The target is a DUF2116 family Zn-ribbon domain-containing protein from Saprospiraceae.

Target sequence: MKGKCKLCNDTFVGRAGKMFCTIKCKNIYHKDLIQKTNFAAIPTDKILHRNRSILFEIMDAGNFKQKKVERKLLDSKKFNWHHYTHVHKNVKGKLLQIIYDYSWMIFSDQEVLIKKVNKITR

Starting binder sequence: MRKLTEKQIYKTASELAEFKEGSGETEVSKDEVLQMLASQYKNEGVEFYADEILELVKEMLAQ

Modelled complex:
């Protein structure tokens, strides 16, 4: 079967679905892909990393595994409520939001429970 | 030693249960209850409520 190399655009003969003429081209292509993705991710990664640092500091550098704080403490540290890595929603519509290894839930009294994420079993 | 009202006991249990439900966890430990109490009431002698709150959370999660 004929293919066109995704990196160098040379025509080559290979099995169906082969995308690169050589392993060298494949490796160069994927390295460039990772670098471009990392560059595009920088603004969002900074926000997520800052959010996690805020939570880590509130949790006394990880000494607390679970802590309830006022929402305004997070606001005063400029926590970004719109950026997280995961969200779970319970049957009542309540959100549990996660940044990497920390989770939080906001309650109606404007308190926030922060917890270090336990090991997830599937 | 600080006395908690029934409302405060129920609120603490409800919030922890709601958190566990949101995380998909079905187990709760006494240590989790103690940490919740410590964060909200510090060292005000409320740890004696921990067993009562733990049983309430277990009941709420079983529903």
């Amino acid at each position: 079967m004929k293919g066109k190399c995704k990196l160098c655009n040379d025509t080559f003969v290979g099995r169906a679905g082969k995308m690169f003429c050589t392993i060298k081209c494949k490796n160069i292509y994927h390295k460039d892909l990772i670098q471009k993705t990392n560059f595009a991710a920088i603004p969002t990664d900074k926000i997520l990393h800052r959010n996690r640092s805020i939570l880590f500091e509130i949790m006394d550098a990880g000494n607390f595994k679970q802590k309830k704080v006022e929402r305004k403490l997070l606001d005063s540290k400029k926590f970004n409520w719109h950026h997280y890595t995961h969200v779970h929603k319970n049957v009542k519509g309540k959100l549990l939001q996660i940044i990497y290894d920390y989770s939080w839930m906001i309650f109606s009294d404007q308190e926030v429970l922060i917890k270090k994420v336990n090991k997830i079993t599937r | 030693m600080r006395k908690l009202t029934e409302k405060q006991i129920y609120k603490t249990a409800s919030e922890l249960a709601e958190f566990k439900e949101g995380s998909g966890e079905t187990e709760v430990s006494k240590d989790e209850v103690l940490q919740m109490l410590a964060s909200q009431y510090k060292n005000e002698g409320v740890e004696f409520y921990a067993d009562e709150i733990l049983e309430l959370v277990k009941e709420m999660l079983a529903q």

Nothing here has been measured: all structures and all effects on binding are model predictions.

The first variant is S39N, in the binder's second helix. The starting design, our initial reference, has no reliable placement on the target, so Ser39 has no known partners. Taken alone, this variant is predicted to bind about as tightly as the reference. Exchanging one small polar side chain for another leaves the placement uncertain, and Ser39 stays.

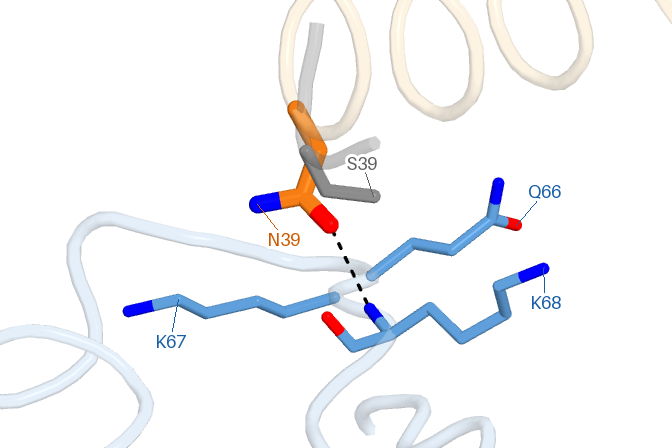
S39N near target Gln66, Lys67 and Lys68, with the old side chain in gray, the new one in orange and target residues in blue. Dashes in these pictures mark polar contacts in a single prediction; the text follows the consensus of the predictions, so the two can differ.

K20G removes a positive side chain, also without known partners, from the first helix. The binder with K20G matches the reference in predicted binding. Gly20 makes no lasting contact with the target, and the mutation is not kept.

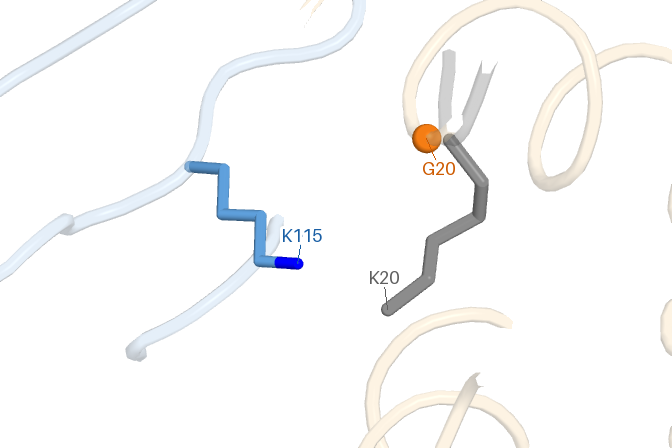
K20G, shown with target Lys115.

Consider E18D+F19M+G22V+S23V, four first-helix mutations at positions whose contacts are still undefined. The set tends to worsen predicted binding and is dropped. The binder still finds no settled position. Valine favors helices only weakly, which may contribute, but no single mutation can be blamed.

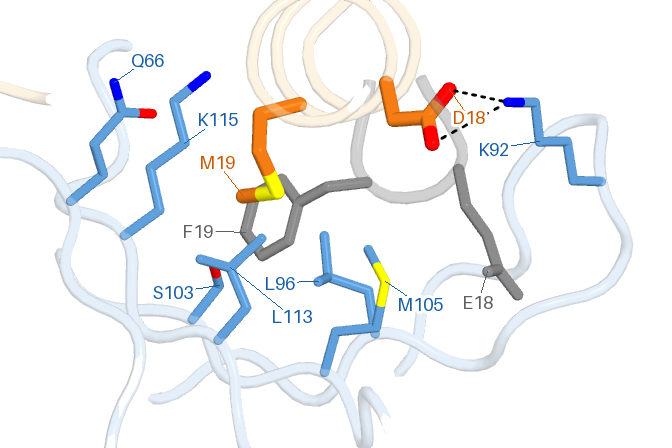
F19M and E18D among target Gln66, Lys92, Leu96, Met105, Leu113 and Lys115.

E15K reverses a charge on the first helix, where Glu15 has no assignable partner. The prediction classes this mutation as affinity-reducing, so Glu15 stays. With no trustworthy complex to inspect, we can only suspect that extra positive charge is unwelcome on a lysine-rich target.

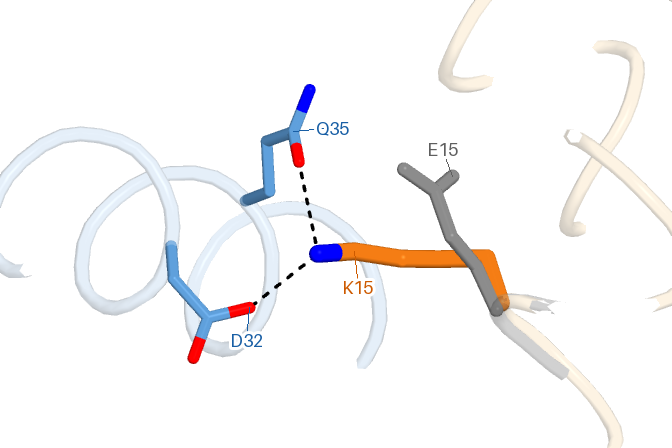
E15K near target Asp32 and Gln35, with the old binder laid onto the new pose.

E15D+E18D+E21D shortens three first-helix glutamates, none with established contacts, while keeping their charge. The modelled interaction gains strength, and this variant becomes the reference.

We can now read an interface. Binder Asp15 forms a salt bridge with target Lys68 and rests against Phe107, although it lies near the like-charged Glu111. Binder Asp18 pairs with target Lys92 and Lys94 and makes a backbone hydrogen bond to Asn90. Binder Asp21 lies against target Asn90 and Val91, hydrogen bonding to the latter's backbone. Aspartate is less flexible than glutamate and may hold its charge more precisely, but the credit belongs to the three together.

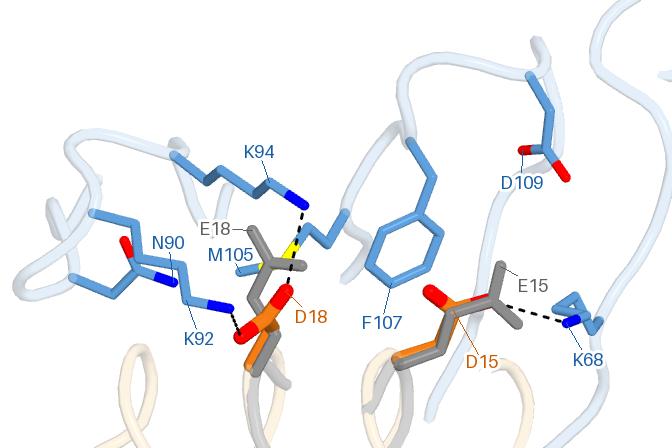
E18D and E15D with target Lys68, Asn90, Lys92, Lys94 and Phe107.

V33T puts a hydroxyl in place of a methyl group on the second helix, where Val33 has no persistent target contact. This variant is expected to bind far less tightly than the reference and is discarded. The binding arrangement becomes uncertain again. No lost contact explains this, though a polar group might disturb the binder's own packing in this sequence.

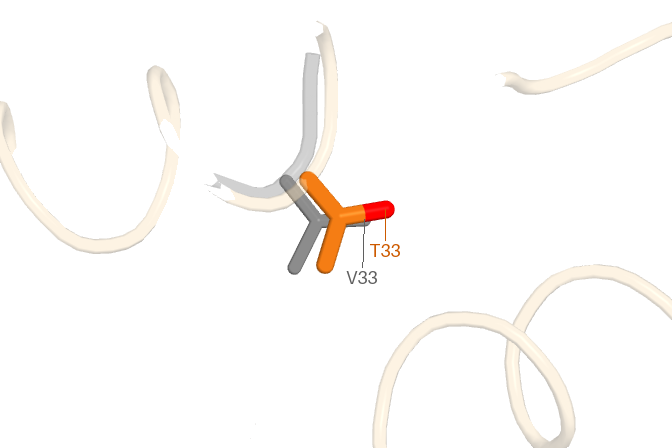
V33T laid onto the earlier design's pose, with no target residue close enough to draw.

S23R introduces a long, positive side chain where binder Ser23, on the first helix, only grazes target Leu96. The binder with S23R falls far short of the reference in predicted binding, and Ser23 stays. The model can no longer place it with confidence. Arginine may be too bulky here, or be repelled by target Lys115.

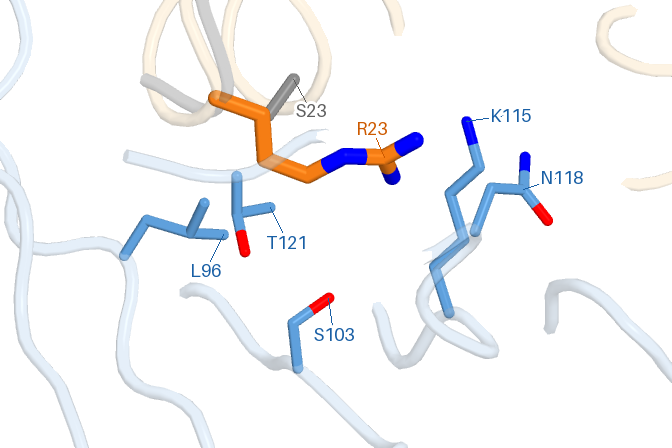
S23R laid onto the earlier design's pose, near target Leu96, Ser103, Lys115, Asn118 and Thr121.

Now consider S23A, which strips the hydroxyl from that same serine beside target Leu96. It tends to leave predicted binding alone and is not adopted. Alanine brushes Leu96 just as lightly, suggesting that small size matters more here than the hydroxyl.

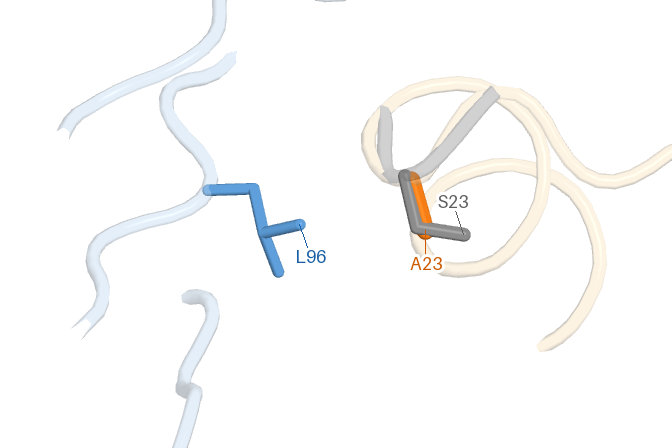
S23A beside target Leu96.

F19H changes a first-helix ring that nestles against target Leu96, Ser103, Trp104, Met105, Leu113 and Lys115. The mutation is predicted to be strongly affinity-reducing, and Phe19 is retained. With histidine, the complex loses its defined arrangement. This largely hydrophobic patch on the target's strands probably suits a nonpolar ring much better than a smaller one whose nitrogens need hydrogen-bond partners.

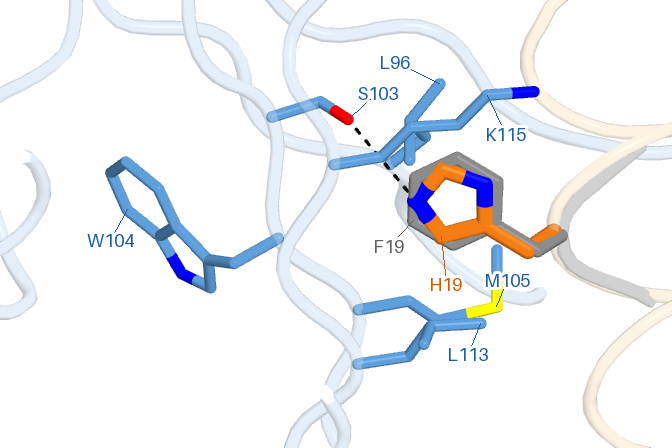
F19H with target Leu96, Ser103, Trp104, Met105, Leu113 and Lys115.

Next comes G22A+E32D+S39D+E44D. Binder Gly22, on the first helix, skims target His88, Asn90, Leu96 and Met105. On the second helix, Glu32 makes a backbone hydrogen bond to target Gln66 and a salt bridge with Lys115, while Ser39 touches Lys67 and hydrogen bonds to the backbone of Lys68. Glu44, in a binder loop, has no regular partner. The computed interaction is stronger, and all four mutations enter the reference.

Ala22 now sits against target Asn90 and Leu96. Asp39 keeps the serine's hydrogen bond and adds a salt bridge with Lys67 and contact with Lys68. Asp32 keeps its bond to Gln66 but gives up Lys115, and Asp44 remains unengaged. Elsewhere, binder Asp21 loses its hydrogen bond to Val91. Alanine's helix preference and the new charge pair are plausible contributors, but neither is tested alone.

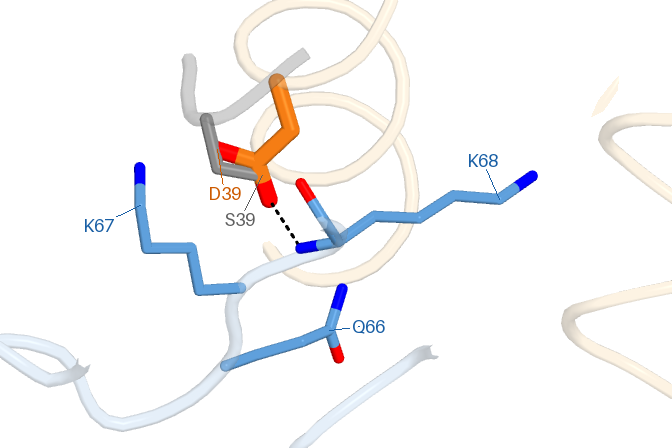
S39D with target Gln66, Lys67 and Lys68.

V33T returns on this new reference, where Val33 still does not engage the target. Taken alone, it is predicted to make the binder hold far less tightly, so it is not kept. The placement again becomes unreliable, for reasons the interface contacts do not reveal.

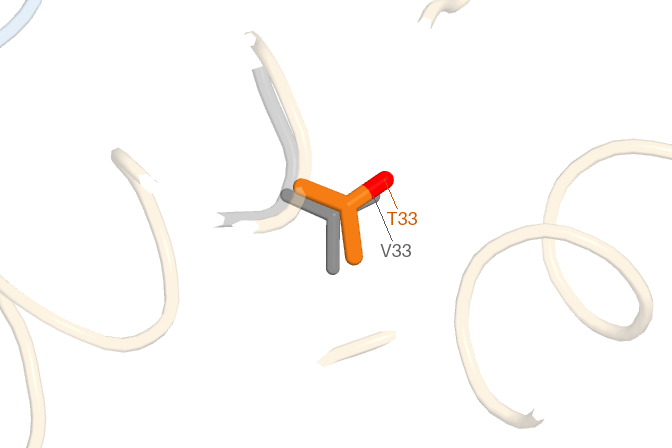
V33T laid onto the earlier design's pose, with no target residue in drawing range.

T12S removes a methyl group from binder Thr12, a first-helix residue without a stable target contact. The binder with T12S is expected to underperform the reference by a wide margin, and Thr12 stays. No dependable complex emerges. The contacts offer no explanation, though the threonine may support the binder's own structure.

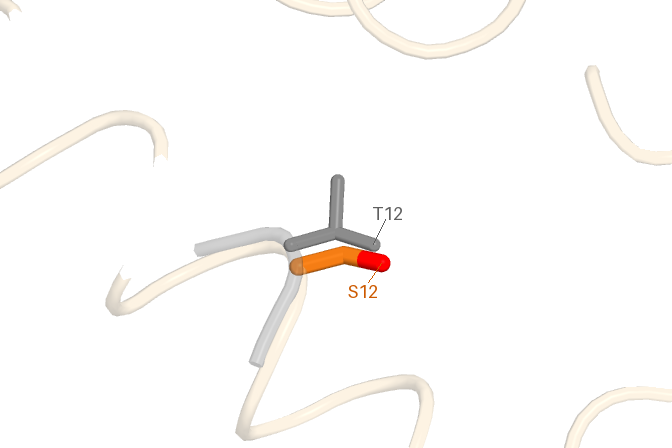
T12S laid onto the earlier design's pose, with no target residue close enough to show.

Consider K20E, a charge reversal where binder Lys20 lies close to the equally positive target Lys115. It tends to improve predicted binding and is carried forward. Glu20 forms a salt bridge with Lys115, taking over from binder Glu25, and Asp21 regains its hydrogen bond to the Val91 backbone. The likely benefit is that attraction replaces repulsion. K20G also removed the positive charge, without gain, but it supplied no acid and was tested before the binder had a defined position.

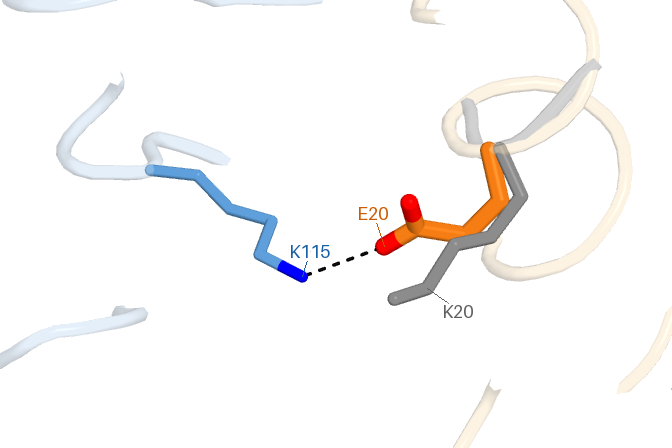
K20E beside target Lys115.

V33T is now applied to the reference carrying Glu20, with Val33 still making no sustained target contact. Here the prediction classes it as affinity-enhancing, and it joins the reference.

Thr33 hydrogen bonds to target Gln66, and the surrounding contacts shift. Binder Asp32 loses its backbone bond to Gln66, Gln35 leaves Gln66, and Met36 leaves Leu113. Binder Lys11 gains a salt bridge with target Glu111, while Asp15 settles against Lys68 and again approaches Glu111. Only K20E separates this variant from the previous V33T variant, so Glu20 may steady the complex enough for the hydroxyl to find a partner. A mutation's effect can depend on the rest of the sequence.

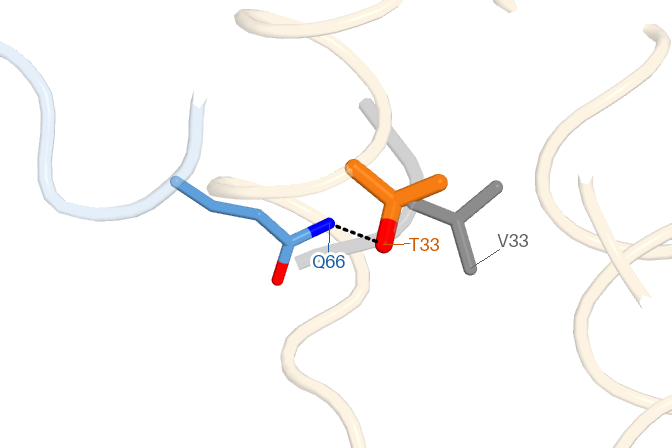
V33T with target Gln66, the old binder laid onto the new pose.

D18Y puts a large, neutral ring where binder Asp18 forms salt bridges with target Lys92 and Lys94 and a backbone hydrogen bond to Asn90. The modelled interaction loses a great deal of strength, and Asp18 is retained. The binder no longer has a well-defined position. Tyrosine cannot balance the two lysines' charge and may also crowd the site.

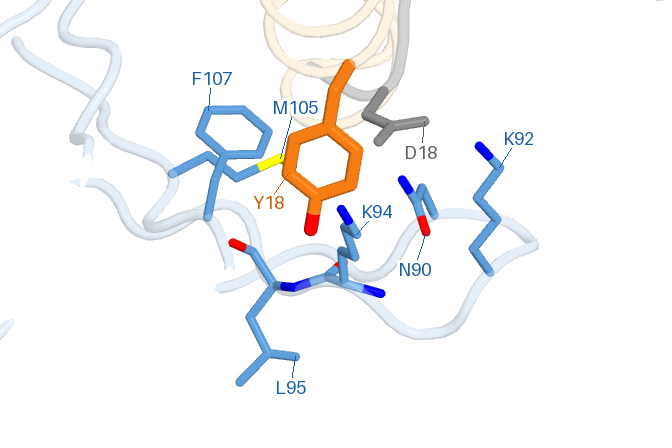
D18Y laid onto the earlier design's pose, near target Asn90, Lys92, Lys94, Met105 and Phe107.

Y41F removes the hydroxyl from binder Tyr41, a second-helix residue with no consistent target contact. Taken alone, this variant is expected to bind about as tightly as the reference, which stays unchanged. Phe41 does not engage the target either, so the hydroxyl appears to matter little.

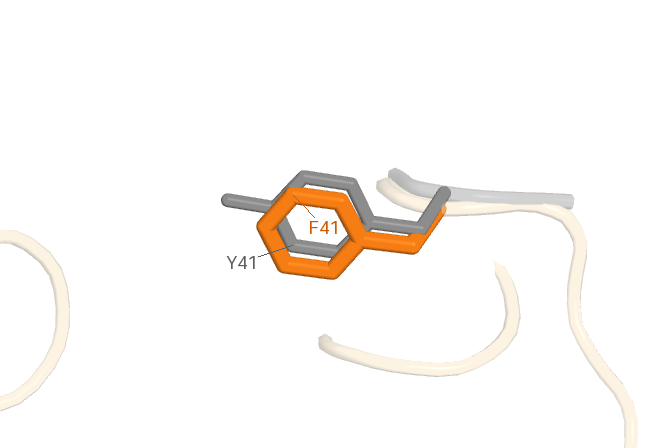
Y41F, with no target residue near enough to draw.

The best design overall is therefore E15D+E18D+K20E+E21D+G22A+E32D+V33T+S39D+E44D. It is predicted to bind far better than the start, with a confidently modelled interface.

Final binder sequence: MRKLTEKQIYKTASDLADFEDASGETEVSKDDTLQMLADQYKNDGVEFYADEILELVKEMLAQ

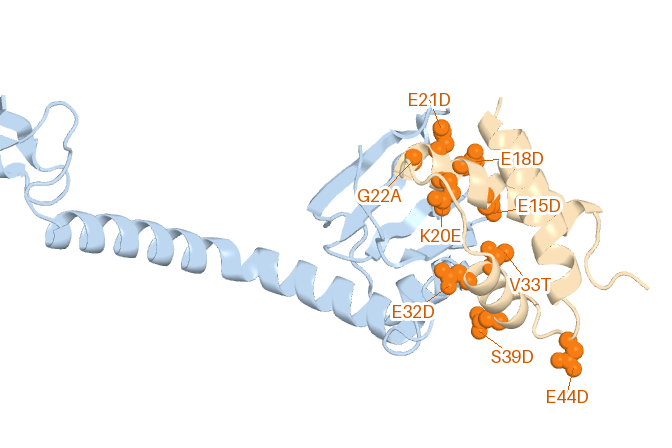
The whole final complex, with the target in pale blue, the binder in pale orange and side chains that differ from the start as orange spheres.

For this target, the predictions favor a hydrophobic anchor flanked by acids. On the binder's first helix, Phe19 covers the patch around target Leu96, Met105 and Leu113. Asp15 meets target Lys68, Asp18 meets Lys92 and Lys94, Glu20 meets Lys115, and Asp21 reaches Asn90 and Val91. Small residues suit binder positions 22 and 23, while binder Lys11 answers the target's acidic Asp109 and Glu111.

The second helix lies along target residues 63 to 68. Binder Met36 supplies a nonpolar surface, Gln35 and Gln40 hydrogen bond to the target's Asn63 backbone and Glu111 respectively, and Asp32 rests against Lys65 and Gln66. Asp39 ends up against target Phe64, so its earlier salt bridge is not a fixed feature. Thr33 bonds to Gln66, but is favored only in the background containing Glu20.

The predictions disfavor positive charge at binder positions 15, 20 and 23, a polar ring at 19, a bulky neutral residue at 18, and trimming Thr12 to serine, even though that residue has no lasting contact with the target.